Nanobody substitutions against a tetratricopeptide repeat protein

A leucine stands out from one helix of the target, a greasy spot among charged side chains. The target is a tetratricopeptide repeat protein from Methanoregula sp., possibly a single domain of it, and the binder is a nanobody. Nothing here has been measured: structures and binding outcomes alike are computed predictions.

Target sequence: MTQIIKNGGIPLEAQYMYHHALYLSMLGRKEEALNDFQRAIVIAPRFCEALNAMGNCLDELERYDEAVRKFDKLIEIDPNHTEARIKRETILKKISFSGKAPADPVKRHRIS

Starting nanobody: EVQLVESGGGLVQAGGSLRLSCVASGITLSKHLIAWYRQPPGNERDWVATIYRDSTLYADSVKGRFTVSRDNAKNTLYLQMNSLEPEDTATYYCWDMRNSIWGQGTLVTVSS

In silico complex, binder last:
């Protein structure tokens, strides 16, 4: 089933969930906003505005792997989406600097 | 099981070149964020380069001298290191962000 990628073809239920999620995000209730964005995406998997907003929300929560995947999907739908490409690259830099040092070998606890 | 194995390290004179390899199993490299890091003797681990889909990123200290690339058929990541300097001496690691998995490293020594 082909979904329309612009707001004009997005089912009303998905649009309502998207706008409610934006409102929750504005209030700082980011995890609740993510739930509503996800519901909007389940209904309309190609809803680019919801993907973008969800990616931004995930980035603010420092859930970078998830944020990158939302921008990946957006870029797959619209390969020329400049803002999504810039956002993804910025997050890739954050991930690269946050990579963990090699862990010291865990010292064996006394005994099995 | 996800595993990353680095190779290609060794002793090289300043100004020389080396190519490091990172062979992956248990994941498809082309779908993952993979990065090169290095740990100079007695120092903390530093980010070197990242590849994700069509994006490549480099630390300022290596930009123009190092190139990261991927061979999807061999599920192998490469780091081409040119114009090597003694300051590039380090153990080089590849890292898969999604699984938080490091390779065991390959030592590069650049002598003056």
């Amino acid at each position: 089933m082909t979904q329309i990628i612009k707001n004009g073809g997005i089912p009303l239920e998905a649009q309502y969930m998207y706008h409610h999620a934006l409102y929750l995000s504005m209030l700082g209730r980011k995890e609740e906003a993510l739930n509503d964005f996800q519901r909007a995406i389940v209904i309309a998997p190609r809803f680019c505005e919801a993907l973008n907003a969800m990616g931004n929300c995930l980035d603010e929560l420092e859930r970078y792997d998830e944020a990158v995947r939302k921008f990946d999907k957006l870029i797959e739908i619209d390969p020329n989406h400049t803002e999504a490409r810039i956002k993804r690259e910025t997050i890739l830099k954050k991930i690269s600097f946050s990579g963990k040092a090699p862990a010291d070998p865990v010292k064996r606890h006394r005994i099995s | 099981e996800v595993q990353l194995v680095e190779s290609g390290g060794g002793l090289v004179q300043a100004g020389g070149s080396l190519r490091l390899s990172c062979v992956a199993s248990g994941i498809t490299l082309s779908k993952h964020l993979i990065a090169w890091y290095r740990q100079p003797p007695g120092n903390e681990r530093d980010w070197v380069a990242t590849i994700y889909r069509d994006s490549t990123l480099y630390a300022d200290s290596v930009k123009g001298r190092f190139t990261v690339s991927r061979d999807n058929a061999k599920n192998t990541l490469y780091l081409q290191m040119n114009s090597l300097e003694p300051e590039d001496t380090a153990t080089y690691y590849c890292w898969d962000m999604r699984n938080s998995i490091w390779g065991q490293g390959t030592l590069v020594t650049v002598s003056s």

Numbering runs sequentially along each chain, not by an antibody scheme. The leucine is target L92, which the binder's CDR1 and CDR2 loops approach together. Further along the target come I95, S96 and a loop from G99 to P102, met by the binder's CDR3 and framework. Each round is built on the current lead and compared with it, beginning with the starting design.

Round 1 combines L33V, L57V and M97P, which likely disfavor complex formation strongly. In the lead, binder L33 rests on target L92 and I95, L57 on target E89, L92 and K93, and M97 on target D65 and I95. The variant has no reliable placement. Valines may fall short of the helix and proline may distort CDR3, but these effects cannot be separated.

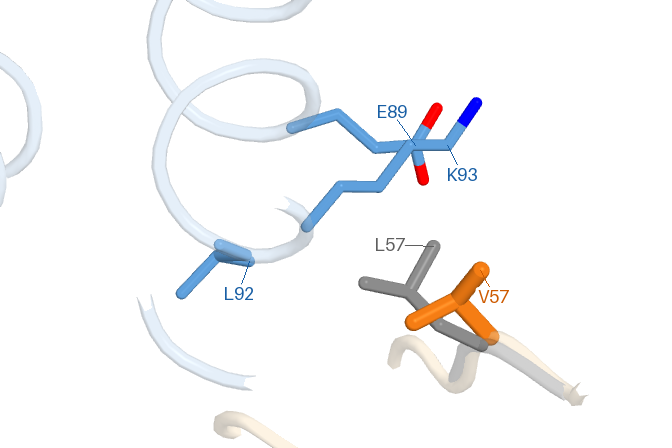
L57V overlaid on the earlier pose beside target E89, L92 and K93, with the old side chain gray, the new one orange and target residues blue, as in all close-ups. In every panel, a dashed line is a polar contact in that particular model; only those that persist from model to model count as bonds in the text.

Round 2 tests L33E, and the predicted verdict is greatly reduced binding. The CDR1 leucine covers target L92 and I95, whereas with glutamate the model cannot settle on a complex. Burying a charge against these hydrocarbon side chains is probably costly.

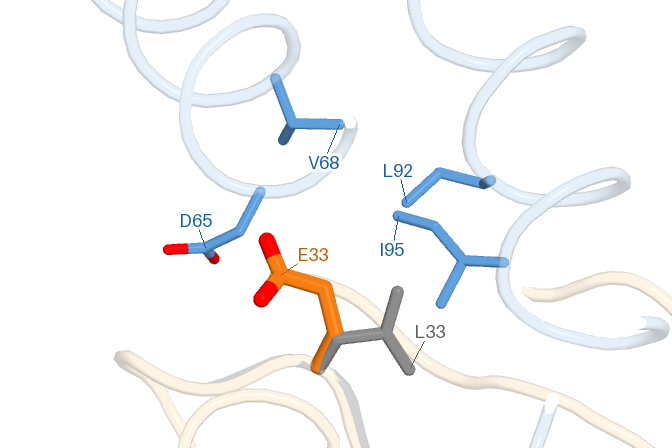
L33E on the earlier pose, with target D65, V68, L92 and I95.

In round 3, the Y52K, W95L and R98I variant's predicted affinity falls sharply. Binder Y52 lies against target V68, D72, R88 and L92 and hydrogen-bonds to D72, while W95 covers target I95 and G99. Binder R98 sits near a like charge, target R69. No dependable pose emerges, so any relief of that repulsion may be swamped by losing both aromatic rings.

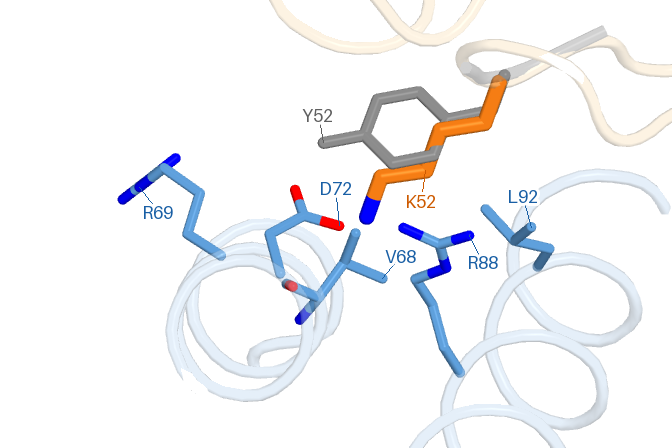
Y52K on the earlier pose, with target V68, R69, D72, R88 and L92.

Round 4 makes the T50H change, which greatly decreases the binder's predicted affinity. T50, in CDR2, hydrogen-bonds to target S96; with histidine, the arrangement of the chains is uncertain. Histidine can form hydrogen bonds too, but its ring may be too bulky for a spot that fits a short hydroxyl side chain.

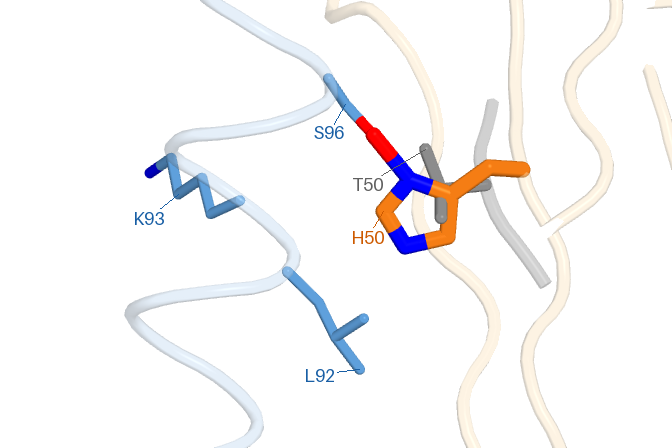
T50H with target L92, K93 and S96.

Round 5 brings L33F, which likely works heavily against complex formation. The leucine's fit against target L92 and I95 gives way to no convincing pose. Since phenylalanine is also hydrophobic, the position seems to select for size and shape as well as greasiness.

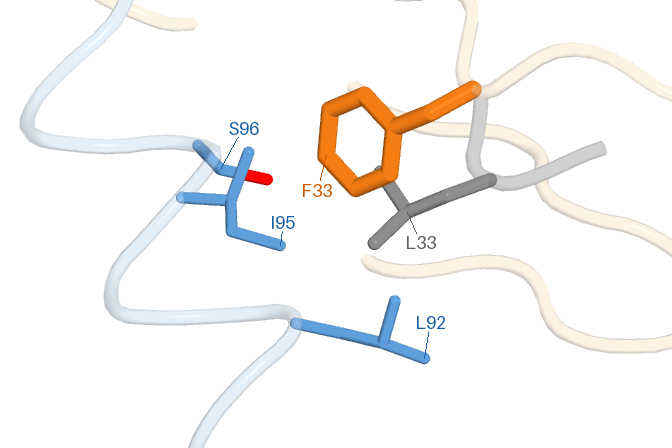
L33F with target L92, I95 and S96.

Round 6 tests M97Y, and the computed verdict is improved binding. Methionine at this CDR3 position touches target D65 and I95. Tyrosine keeps both and also reaches target K100, A101 and P102 as the pose shifts. The broad ring plausibly helps by bridging the helices and the loop that follows them. This variant becomes the current lead.

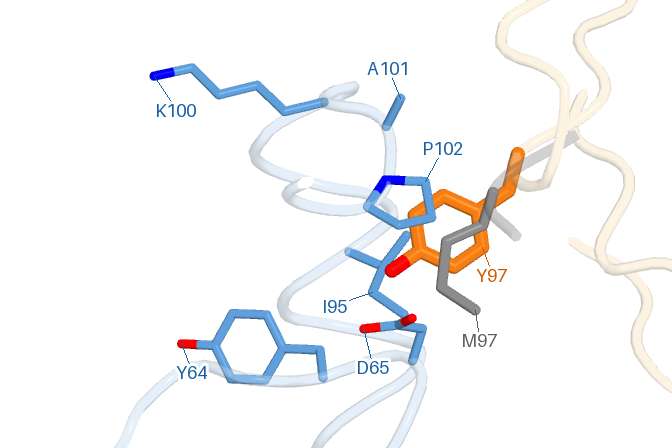
M97Y with target Y64, D65, I95, K100, A101 and P102.

In round 7, the L57A variant's predicted affinity drops steeply. In the current lead, binder L57 leans on target L92 and K93, and the alanine variant finds no clear docking position. A methyl group probably cannot cover the target leucine or reach the lysine's hydrocarbon stem.

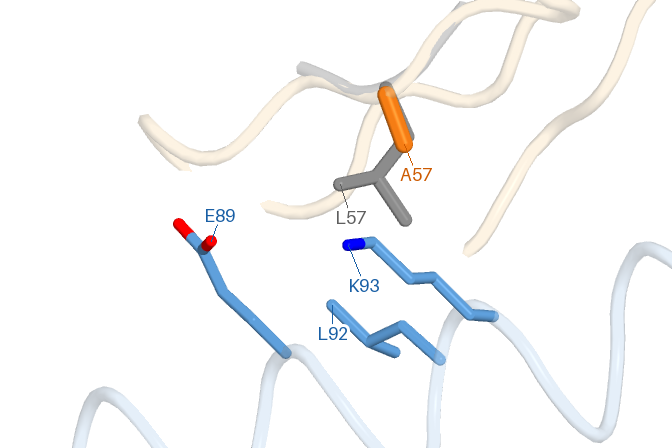
L57A on the earlier pose, with target E89, L92 and K93.

Round 8 changes L33G, Y52L and S100Y together, greatly lowering predicted affinity. Binder L33 and Y52 both press on target L92, while S100 only grazes target A101. The variant's placement is unresolved. Removing the side chain at 33 and the ring and hydroxyl at 52 could leave the helical patch poorly covered; the new tyrosine's own effect is unknown.

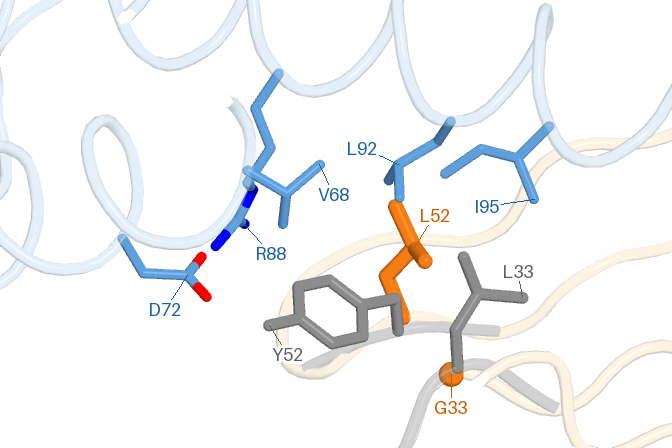
Y52L and L33G on the earlier pose, with target V68, D72, R88, L92 and I95.

Round 9 introduces W95I, which likely disfavors complex formation by a wide margin. The CDR3 tryptophan now spans target I95, G99 and K100, and isoleucine yields no trustworthy complex. Glycine leaves the backbone exposed, and a flat indole can presumably lie against it as a small branched side chain cannot.

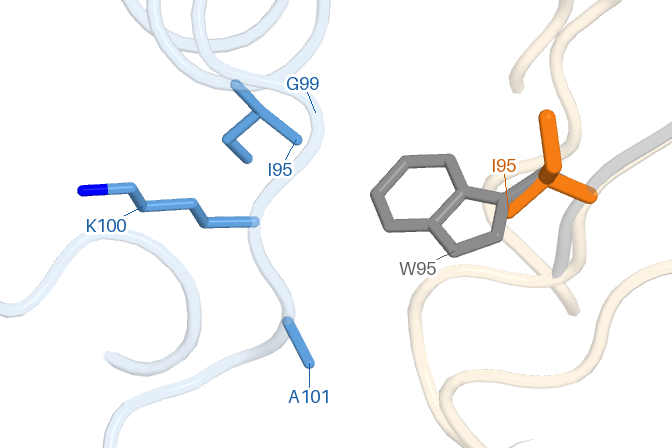
W95I on the earlier pose, with target I95, G99, K100 and A101.

Round 10 combines I34M, T56L and R98Q, and the predicted verdict is stronger binding. Binder positions 34 and 56 make no lasting target contact before or after. Q98 makes none either, but the arginine's positive charge near target R69 is gone, and binder Y97 gains a hydrogen bond to the backbone of target D65. Less repulsion or a better-seated CDR3 could contribute, though no single substitution can be credited. All three carry forward into the new lead.

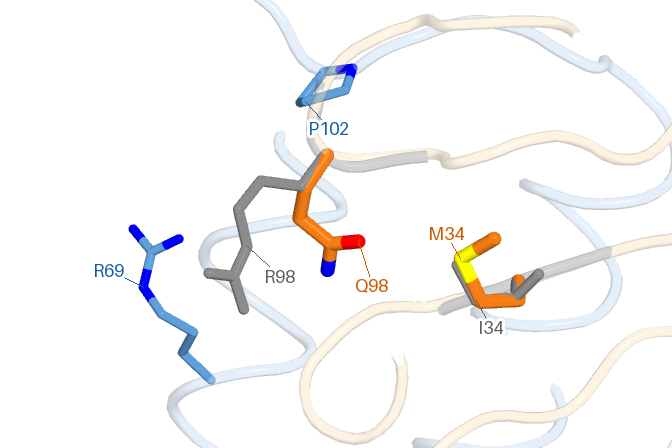
R98Q and I34M with target R69 and P102.

In round 11, the Y52M variant's computed affinity is much lower. The tyrosine contacts target V68, D72, R88 and L92, whereas methionine leaves the model unsure where the binder sits. A flexible hydrophobic chain apparently cannot replace a rigid ring whose hydroxyl bonds to target D72.

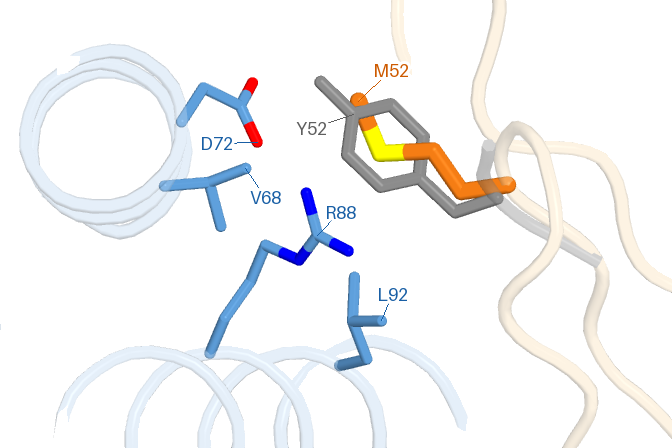
Y52M on the earlier pose, with target V68, D72, R88 and L92.

Round 12 applies T50H, Y52H and Y97L, which sharply decrease predicted affinity. The replaced residues hydrogen-bond to target S96, D72 and the D65 backbone, respectively, and no credible pose remains. T50H was already damaging alone, so this says little about the other two substitutions.

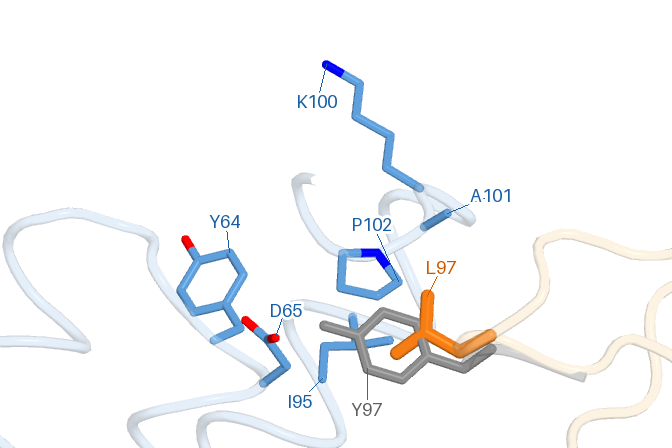
Y97L on the earlier pose, with target Y64, D65, I95, K100, A101 and P102.

Round 13 introduces Y52F, R53N and D54E, which likely hinder complex formation severely. In the lead, binder Y52 hydrogen-bonds to target D72, R53 forms a salt bridge with that same aspartate despite lying near target R88, and D54 pairs with target R85 and R88. The variant cannot be placed with confidence. Losing the hydroxyl and the positive charge may leave target D72 without partners, and the longer glutamate may fit differently.

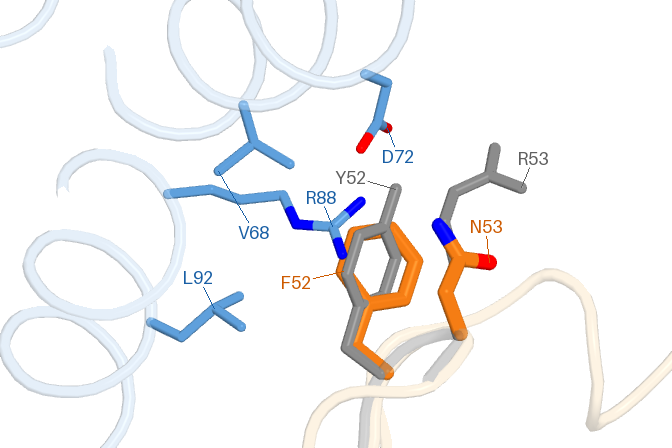
Y52F and R53N on the earlier pose, with target V68, D72, R88 and L92.

Round 14 tests Y52L, R53K and D54S, and the modelled verdict is far weaker binding, with no settled pose. Lysine preserves the charge facing target D72, but leucine cannot hydrogen-bond to it, and serine cannot form salt bridges with target R85 and R88. Keeping the positive charge alone appears insufficient.

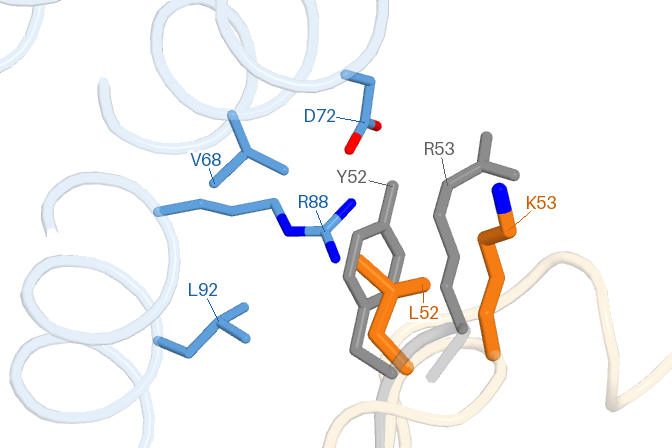
Y52L and R53K on the earlier pose, with target V68, D72, R88 and L92.

In round 15, the R53Q, D54Y and S55P variant's predicted affinity declines drastically. Binder Y52 stays, but the charges pairing with target D72, R85 and R88 go, as does the S55 hydroxyl that bonds to target E89. The model offers no firm complex. Lost polar pairing, a proline-strained CDR2, or both could be responsible.

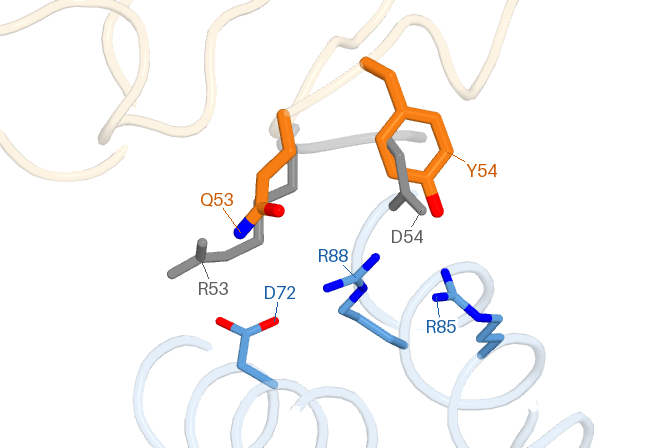
D54Y and R53Q on the earlier pose, with target D72, R85 and R88.

Round 16 makes the L56I, Q98R and S100N changes, which leave predicted affinity about the same. Binder position 56 stays clear of the target, and N100 rests on target A101, which serine only brushed. The restored R98 skims target P102 instead of lying near target R69, so arginine here need not be a liability, which cautions against crediting round 10 to charge removal alone. The current lead is kept.

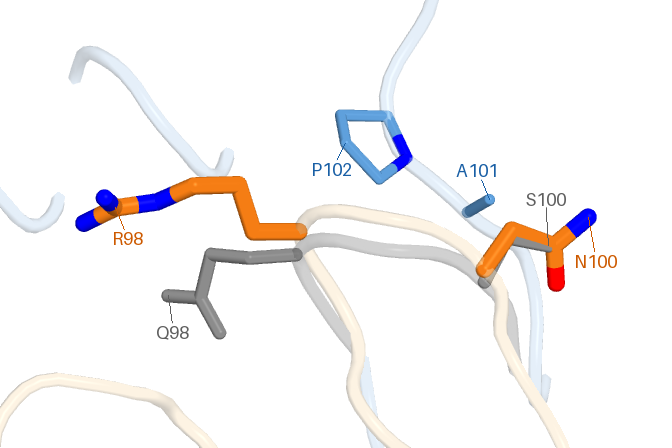
S100N and Q98R with target A101 and P102.

Round 17 combines R53G, W95F and Y97N, which likely disfavor complex formation strongly. Glycine cannot make the salt bridge to target D72, and both CDR3 side chains that cover target I95 and the adjoining loop shrink. No well-defined pose results, and the loss cannot be pinned on one position.

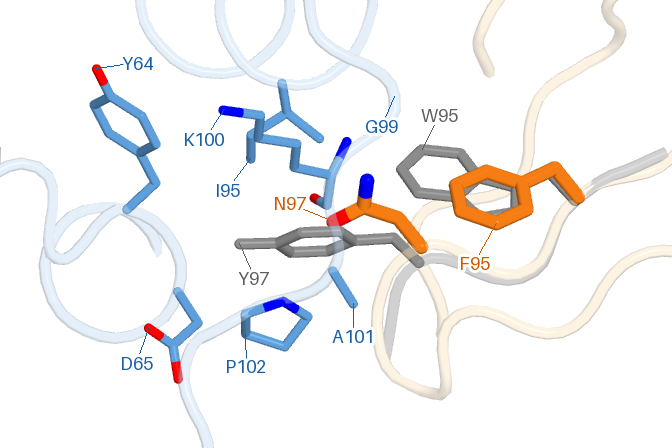
Y97N and W95F on the earlier pose, with target Y64, D65, I95, G99, K100, A101 and P102.

Round 18 tests S55K, and the predicted verdict is much reduced binding. Serine touches and hydrogen-bonds to target E89; lysine forms a salt bridge with it and also contacts target L92. However, the pose shifts, binder L33 loses target L92, and Y97 loses its bond to the target D65 backbone. The long side chain seems to gain its ion pair at the expense of the wider fit.

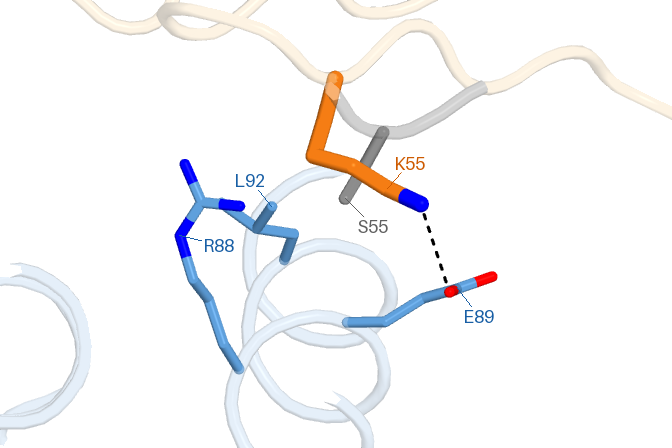
S55K with target R88, E89 and L92.

In round 19, the T50I, R53Y and Y97M variant's expected affinity falls a long way. Isoleucine lacks the hydroxyl for target S96, tyrosine lacks the charge for target D72, and methionine at 97 previously stopped short of the target loop. With no reliable pose, any of these may contribute.

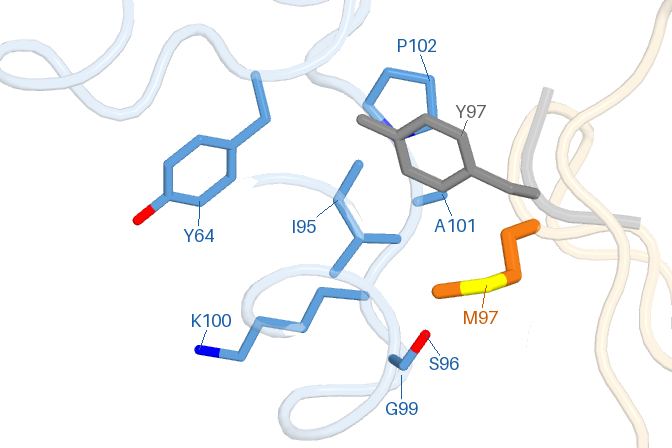
Y97M on the earlier pose, with target Y64, I95, S96, G99, K100, A101 and P102.

The best design overall is the lead from round 10, carrying I34M, T56L, M97Y and R98Q. Its modelled interface is confident, and it is predicted to bind far better than the starting nanobody.

Final nanobody: EVQLVESGGGLVQAGGSLRLSCVASGITLSKHLMAWYRQPPGNERDWVATIYRDSLLYADSVKGRFTVSRDNAKNTLYLQMNSLEPEDTATYYCWDYQNSIWGQGTLVTVSS

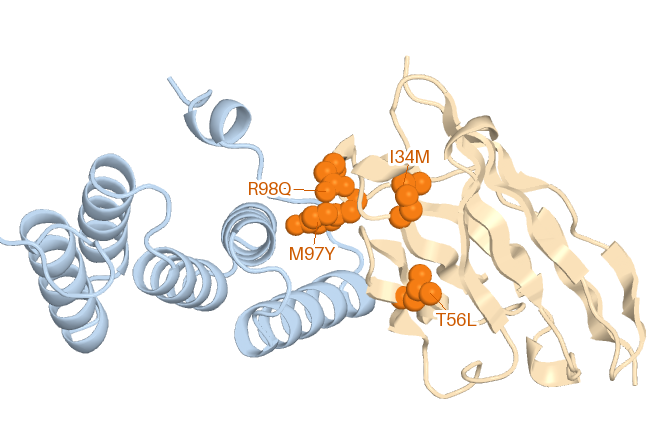
The whole final complex, with the target pale blue, the binder pale orange and side chains that differ from the start as orange spheres.

For this target, the predictions favor close-fitting hydrophobic cover around its L92 and I95: leucines at binder 33 and 57, tyrosine at 52 with its hydroxyl toward target D72, and tryptophan at 95. Tyrosine at binder 97 extends that cover to the target's K100 to P102 loop and can hydrogen-bond to its D65 backbone. Framework Y37 and W47 meet the target around S96, F97 and G99, though neither was varied.

The polar positions appear to want short hydroxyl side chains, with binder T50 facing target S96 and S55 facing target E89. Binder R53 and D54 supply complementary charges for target D72 and for target R85 and R88, though they were changed only in combinations. Binder positions 56, 98 and 100 look more tolerant. The predictions argue against charge or an aromatic ring at binder 33, trimming 57, giving up the rings at 52 or 95, and putting a bulky histidine at 50 or a long lysine at 55, even when that lysine gains a salt bridge.